Engineer: How does an antibody grip a surface where small greasy patches lie among charged and polar groups? The target is a Streptomyces glycerophosphodiester phosphodiesterase, possibly just one domain of it.

Target: IPIGILDADRPTDTELVELSQWADQINPQHTVTDQTLVDRIHQLGMDINVWTVDEPGAIRKMTNLGVDGIITDYPQTLTQQE

Starting antibody Fv: VH: EVQLVESGGGLVQPGGSLRLSCAASGFTIDDAFIHWVRQAPGQGLEWVAYILPVIDLTSYADSVKGRFTISADTSKNTAYLQMNSLRAEDTAVYYCARRRLRKRGKPHGLFIDYWGQGTLVTVSS VL: DIQMTQSPSSLSASVGDRVTITCRASQSIYDRLAWYQQKPGKAPKLLIYSASSLYSGVPSRFSGSRSGTDFTLTISSLQPEDFATYYCQQFGSSGATVTFGQGTKVEIK

The two are predicted to dock like this:
Amino acid sequence: IPIGILDADRPTDTELVELSQWADQINPQHTVTDQTLVDRIHQLGMDINVWTVDEPGAIRKMTNLGVDGIITDYPQTLTQQE
Amino acid sequence: EVQLVESGGGLVQPGGSLRLSCAASGFTIDDAFIHWVRQAPGQGLEWVAYILPVIDLTSYADSVKGRFTISADTSKNTAYLQMNSLRAEDTAVYYCARRRLRKRGKPHGLFIDYWGQGTLVTVSS
Amino acid sequence: DIQMTQSPSSLSASVGDRVTITCRASQSIYDRLAWYQQKPGKAPKLLIYSASSLYSGVPSRFSGSRSGTDFTLTISSLQPEDFATYYCQQFGSSGATVTFGQGTKVEIK
Repeated sequence: IPIGILDADRPTDTELVELSQWADQINPQHTVTDQTLVDRIHQLGMDINVWTVDEPGAIRKMTNLGVDGIITDYPQTLTQQE
Repeated sequence: EVQLVESGGGLVQPGGSLRLSCAASGFTIDDAFIHWVRQAPGQGLEWVAYILPVIDLTSYADSVKGRFTISADTSKNTAYLQMNSLRAEDTAVYYCARRRLRKRGKPHGLFIDYWGQGTLVTVSS
Repeated sequence: DIQMTQSPSSLSASVGDRVTITCRASQSIYDRLAWYQQKPGKAPKLLIYSASSLYSGVPSRFSGSRSGTDFTLTISSLQPEDFATYYCQQFGSSGATVTFGQGTKVEIK
């Protein structure tokens, strides 16, 4: 699965558009992820998987935004829902 | 089948304005980028602008920034290029062209797959 | 900004010749390069995308290749209908701009 490579900064709409032409998913940091970013990525036909989300509150926040996946150091935290 | 039909070209004086239309059929412009590319007589291809209507994203070449505005009316499946403050160097055949918004699991979409036949804009006294 | 240097600006060749046309990018663009053919008075047509992928309906005598930032269009056996101008084209790394090479005119002897 083609994955767009992002640096730590929030991607611009222009960067997302160019990535969307070859990538199936984008993996931004959770700290730069908001509803607008999730919506844009989905409108461009990609999945969003955020990293590195270790805090239960941050996991809930990302889940509520509608991300497609959460990358964590502690996978058992995703299933326990604190 | 995919078709792009440009219209609105003509003769205009320097400083004048002209609006070009690109009527699309065989696809919805909401699923694509619409580009304008121009070609001055005897010269190569020069990219002018694009619009991605689904998120209303536009981009312009430096040579036209501030003078040209690209827009789309998805209900008419048509893109437009409003050209203001025209100069002699804007004289060209103007093509509209499609770049597909890539679908999951398909080859990347970094190419233009369909072009219209062009409309001539002449800027002359 | 990414510069595209296309060479040669023109060439003459005989039917049956192998013809090569080169584009060089000023920095890495990966495989994000397309080739177009334009005949006089006509709109351009797509030949090759992703540096080396043949577009549907394009004759197999056309091929594209990449070595680093150097991209090559090859016509393995030139035909009379291949008289045209050829352009390479890339999208900028910022995603905001589009750049064409200056073109290569192929004349049939």

Analyst: It has to cover those patches while replacing the hydrogen bonds that polar groups make with water. All structures here, and all verdicts on whether binding rises, falls or holds, are computed rather than measured. HC and LC mark the antibody's heavy and light chains, each numbered sequentially.

Engineer: We begin with isoleucine in place of HC Arg102, in the third heavy-chain binding loop. What happens?

Analyst: The starting design has no reliable placement on the target, so the arginine's contacts are unknown. Predicted binding is weaker. The variant cannot be placed either, leaving no structural explanation.

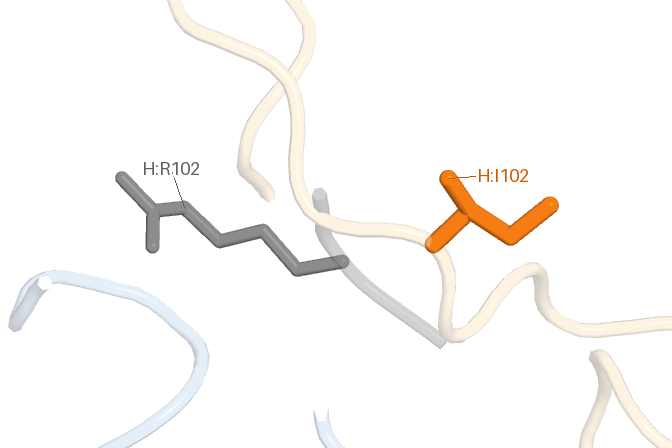
Isoleucine (orange) in place of HC Arg102 (gray), with the old binder laid onto the new pose and no target residue near enough to appear in blue. Here and below, any dashes link polar atoms that lie close in one sampled model; the text follows the consensus of the predictions, so the two can differ.

Engineer: And tyrosine in place of HC Leu57, in the second loop?

Analyst: The leucine's contacts are likewise unknown. The substitution is computed to be favorable and gives a new running best. Tyrosine lies against target Asp13, Thr14 and Val17, suggesting that its broad ring helps seat the antibody on this helix.

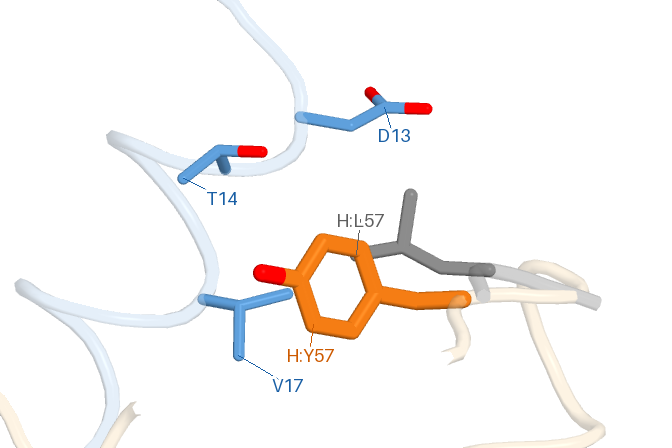
Tyrosine in place of HC Leu57, with target Asp13, Thr14 and Val17.

Engineer: What about glutamate in place of HC Lys106, in the third loop?

Analyst: The lysine has no lasting contact with the target. Predicted binding is essentially unchanged, so lysine stays. Glutamate finds no partner either, which may explain why reversing the charge is tolerated. Elsewhere, HC Phe33 and Gly109 gain contact with target Gln21, without evident benefit.

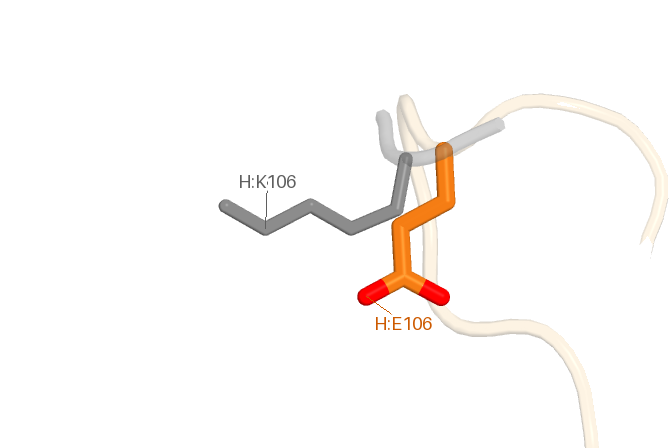
Glutamate in place of HC Lys106, with no target residue close enough to draw.

Engineer: Next come methionine in place of HC Leu52, in the second loop, and tryptophan in place of LC Arg32, in that chain's first loop.

Analyst: The leucine grazes target Val17 and Leu44, and the arginine grazes target Trp22. The pair is predicted to destabilize the complex and is dropped. Methionine settles against Leu44 and tryptophan against Trp22, but HC Ile55 loses its hold on Leu44. That loss may outweigh the gains, though neither substitution can be singled out.

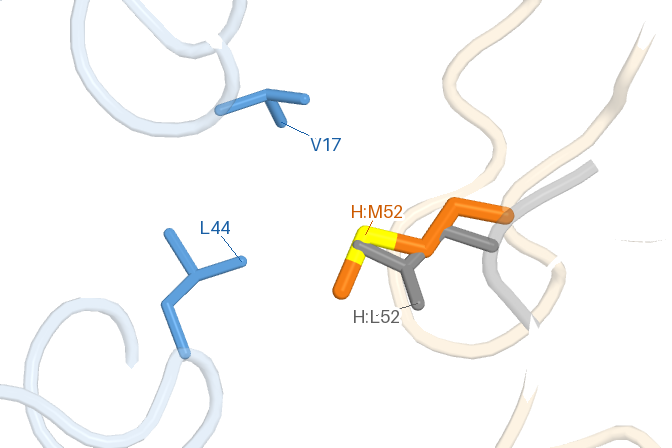
Methionine in place of HC Leu52, with target Val17 and Leu44.

Engineer: How about isoleucine in place of HC Leu52, with proline in place of HC His108 in the third loop?

Analyst: The leucine skims target Val17 and Leu44, and the histidine just reaches target Gln21. By the model, this variant is more likely to bind, and both substitutions join the running best. Isoleucine rests on Val17 and proline on Gln21. HC Arg102 trades packing against target Gln21 and Trp22 for Gly45 and a hydrogen bond to the Ser20 backbone. HC Arg104 gains a hydrogen bond to target His42, while HC Phe33 leaves Val17. Proline may steady the loop, but the credit belongs to the pair.

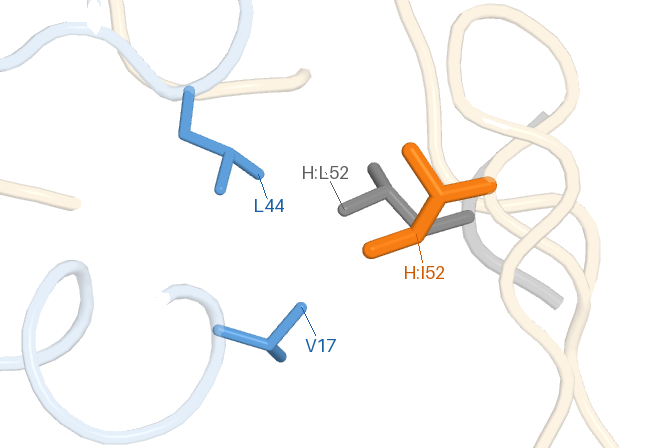
Isoleucine in place of HC Leu52, with target Val17 and Leu44.

Engineer: What of glutamate in place of HC Ile55, in the second loop, plus leucine in place of HC Arg102?

Analyst: The isoleucine nestles against target Arg40, Gln43 and Leu44. The arginine hydrogen-bonds to the target backbone at Ser20 and Ala23, forms a salt bridge with Asp24 and touches Gly45. Predicted binding is far weaker, so neither is kept. No dependable pose remains. Plausibly, glutamate spoils a nonpolar contact while leucine cannot supply arginine's polar bonds, but this round cannot separate the effects.

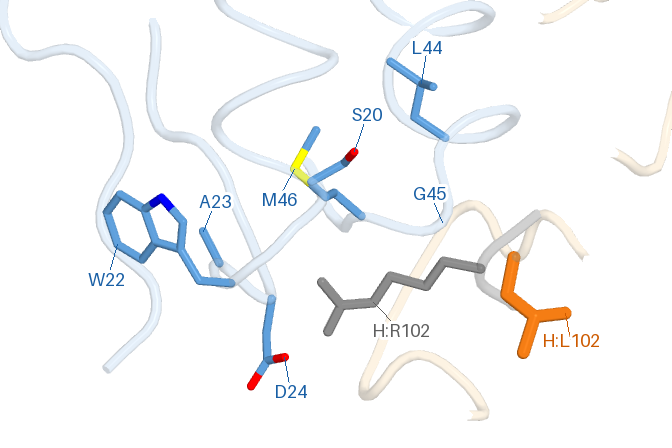
Leucine in place of HC Arg102, laid onto the earlier design's pose, with target residues including Ser20, Ala23, Asp24 and Gly45.

Engineer: Now lysine in place of HC Tyr50 and methionine in place of HC Leu101, in the second and third loops?

Analyst: The tyrosine brushes target Val17, and the leucine brushes target Gln43 and Leu44. The combination is computed to be strongly unfavorable and is discarded. Lysine still brushes Val17, methionine presses on Leu44, and the LC Gly92 backbone gains a hydrogen bond to target Gln21. These contacts do not explain the decline.

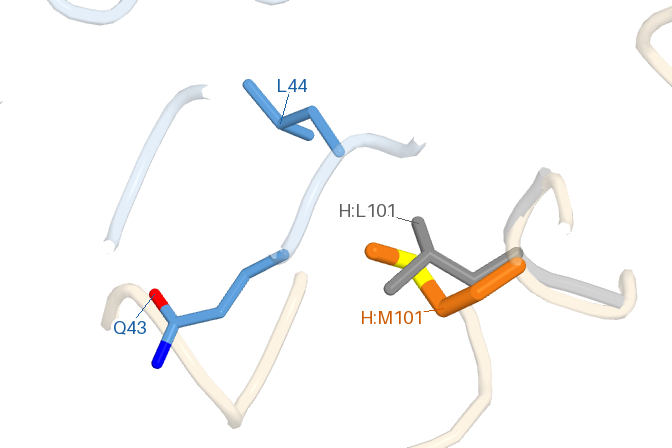
Methionine in place of HC Leu101, with target Gln43 and Leu44.

Engineer: What does tyrosine do in place of HC Phe33, in the first loop?

Analyst: The phenylalanine makes only glancing contact with target Gln21. Tyrosine is predicted to stabilize the complex and enters the running best. It hydrogen-bonds to Gln21, so the likely gain comes from adding a hydroxyl to a ring already near a polar partner.

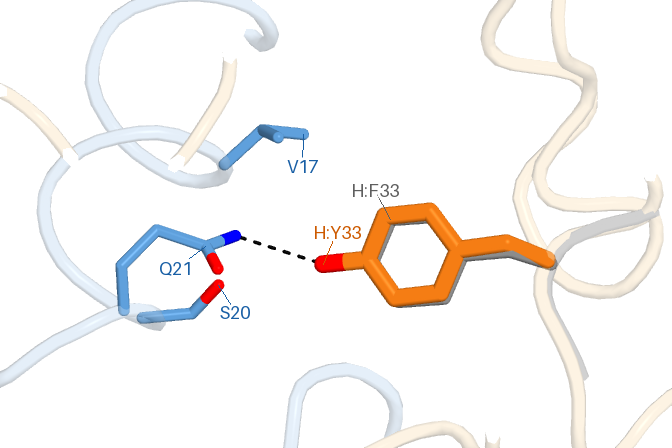
Tyrosine in place of HC Phe33, with target Val17, Ser20 and Gln21.

Engineer: And glutamate in place of HC Ile55, alone?

Analyst: The isoleucine sits against target Arg40, Gln43 and Leu44. The model makes this variant much less likely to bind, and isoleucine stays. Glutamate forms a salt bridge with Arg40 and touches target Val17, but approaches the negatively charged target Asp13. The pose shifts: HC Tyr33 and Tyr50 gain contact with target Gln21, while HC Ile52, Val54 and Tyr57 lose packing. Apparently the salt bridge cannot repay the repulsion and disrupted fit.

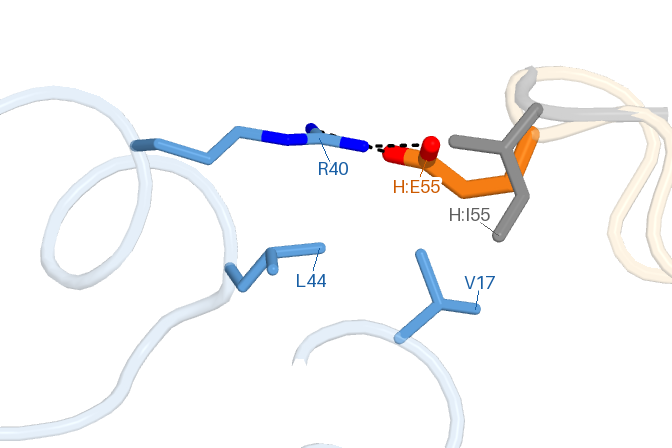
Glutamate in place of HC Ile55, with the old binder laid onto the new pose beside target Val17, Arg40 and Leu44.

Engineer: How does lysine fare in place of LC Arg32?

Analyst: The arginine hardly reaches target Trp22. The substitution is computed to be about neutral and is not adopted. Lysine merely skims target Gln21, so either positive side chain seems acceptable at this fringe.

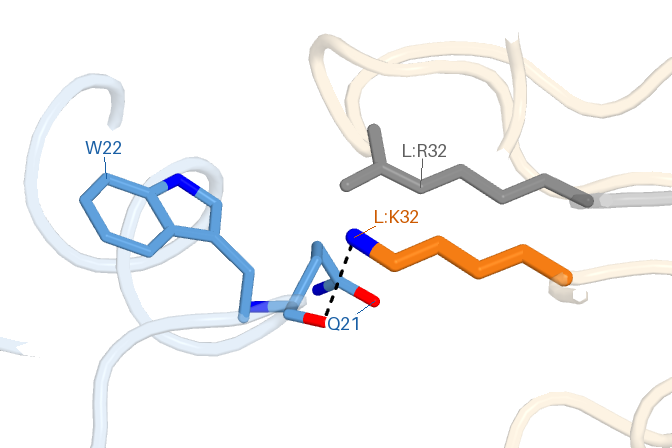
Lysine in place of LC Arg32, with target Gln21 and Trp22.

Engineer: What about histidine in place of HC Arg102?

Analyst: The arginine bonds to the target's Ser20 and Ala23 backbone, pairs with Asp24 and lies against Gly45. Predicted binding weakens, so arginine remains. Histidine touches Gly45 and hydrogen-bonds to its backbone, but forfeits the other bonds. Arginine's reach and charge probably matter, consistent with the isoleucine and leucine rounds here.

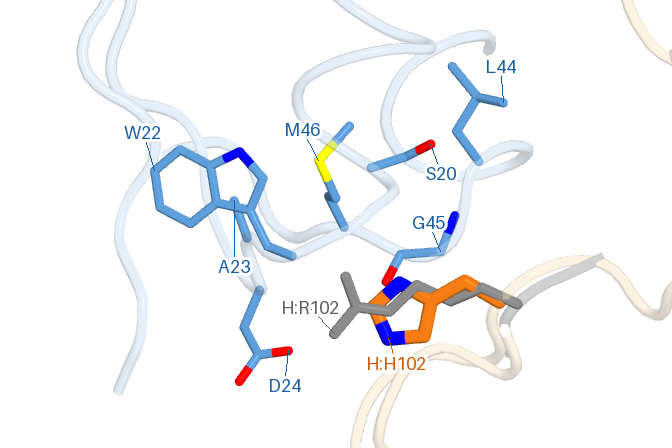
Histidine in place of HC Arg102, with target residues including Ser20, Ala23, Asp24 and Gly45.

Engineer: And leucine in place of HC Tyr57?

Analyst: The tyrosine covers target Asp13, Thr14 and Val17, hydrogen-bonding to Thr14. This reversal is predicted to destabilize the complex greatly, and tyrosine stays. Leucine keeps Asp13 and Val17 but loses Thr14. HC Arg102 and Arg104 also lose some packing, although HC Leu110 gains target Trp22. Tyrosine's grip on the helix may support the wider interface.

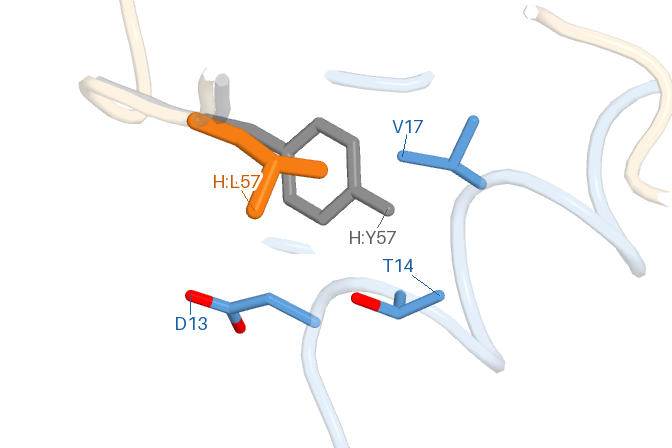
Leucine in place of HC Tyr57, with target Asp13, Thr14 and Val17.

Engineer: What follows from proline in place of HC Gly105, in the third loop?

Analyst: The glycine lightly touches target Gly45. Proline is computed to be unfavorable and is left out. It makes no persistent contact, though HC Arg104 gains packing against target Asp47. The contacts explain little; perhaps the loop needs a backbone shape that glycine allows and proline forbids.

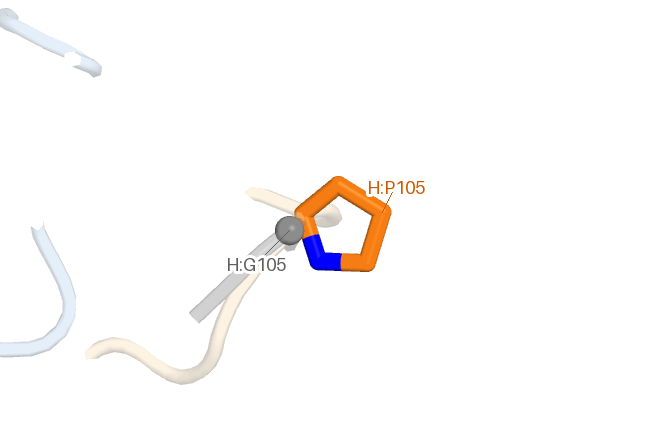
Proline in place of HC Gly105, with no target residue close enough to draw.

Engineer: Consider glycine in place of HC Tyr57, with asparagine in place of LC Gly95 in that chain's third loop.

Analyst: The tyrosine spans target Asp13, Thr14 and Val17, while the LC glycine grazes target Gln21. Binding is less likely, by the model, and the running best stands. The new glycine holds no steady contact, and asparagine only brushes target Glu18. Losing the tyrosine side chain is the probable cost, though it is not isolated here.

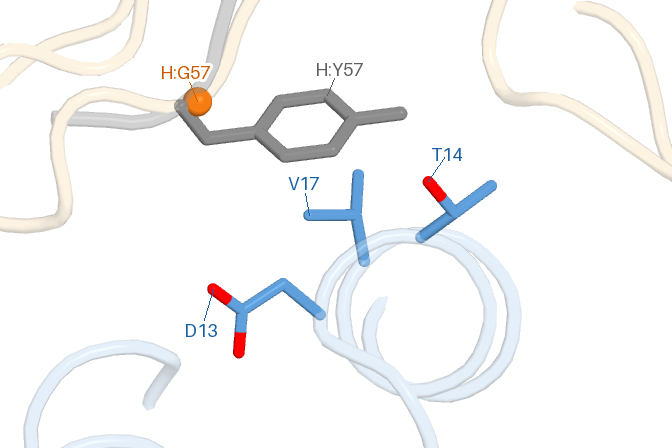
Glycine in place of HC Tyr57, with target Asp13, Thr14 and Val17.

Engineer: And aspartate in place of HC Tyr57, with leucine in place of HC Arg102?

Analyst: The tyrosine engages target Asp13, Thr14 and Val17, and the arginine target Ser20, Ala23, Asp24 and Gly45. Predicted binding is much weaker, and both substitutions are set aside. The variant has no trustworthy placement. Removing both anchors is a likely cause, and aspartate might also repel Asp13.

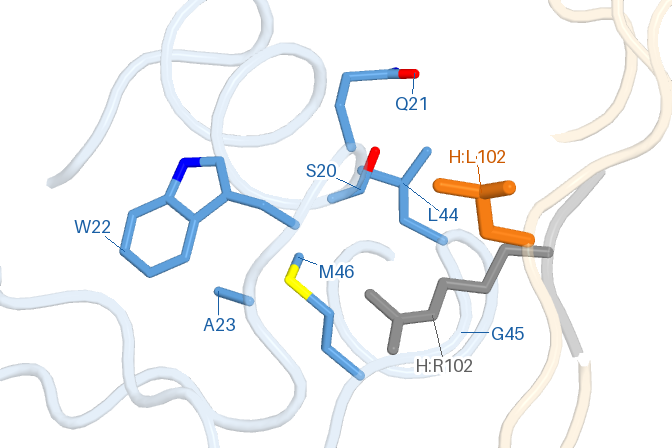
Leucine in place of HC Arg102, laid onto the earlier design's pose, with target residues including Ser20, Gln21, Ala23 and Gly45.

Engineer: Which design is best overall?

Analyst: The one carrying HC Tyr33, Ile52, Tyr57 and Pro108, with LC unchanged. Its predicted binding is far stronger than the starting design's, though confidence in its interface is only moderate.

Final design: VH: EVQLVESGGGLVQPGGSLRLSCAASGFTIDDAYIHWVRQAPGQGLEWVAYIIPVIDYTSYADSVKGRFTISADTSKNTAYLQMNSLRAEDTAVYYCARRRLRKRGKPPGLFIDYWGQGTLVTVSS VL: DIQMTQSPSSLSASVGDRVTITCRASQSIYDRLAWYQQKPGKAPKLLIYSASSLYSGVPSRFSGSRSGTDFTLTISSLQPEDFATYYCQQFGSSGATVTFGQGTKVEIK

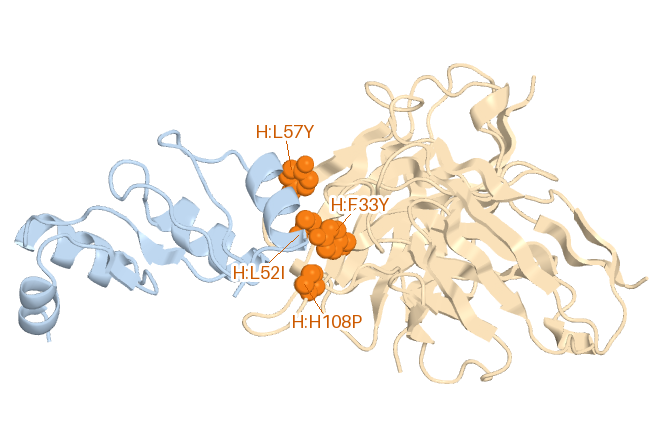
The whole final complex, with the target pale blue, the binder pale orange and side chains that differ from the start as orange spheres.

Engineer: So what does this target want from a binder?

Analyst: The predictions favor tyrosine at HC 57, covering the target helix and bonding to Thr14, and nonpolar HC Ile55 against target Arg40, Gln43 and Leu44. They favor long, positive HC Arg102 reaching target Asp24 and nearby backbone, and the hydroxyl-bearing HC Tyr33 for target Gln21. HC Ile52 and Pro108 are favored as a pair, fitting against target Val17 and Gln21.

The modelled interface also has HC Arg104 forming salt bridges with target Asp47 and Asp68, HC Arg99 and LC Ala96 meeting target Gln21, HC Val54 on target Gln43, and LC Ser94 on target Glu18, although no substitution tests these.

The predictions argue against negative charge at HC 55, smaller side chains at HC 57, shorter, neutral ones at HC 102, and proline at HC 105. They favor keeping the established anchors over adding a contact that displaces them.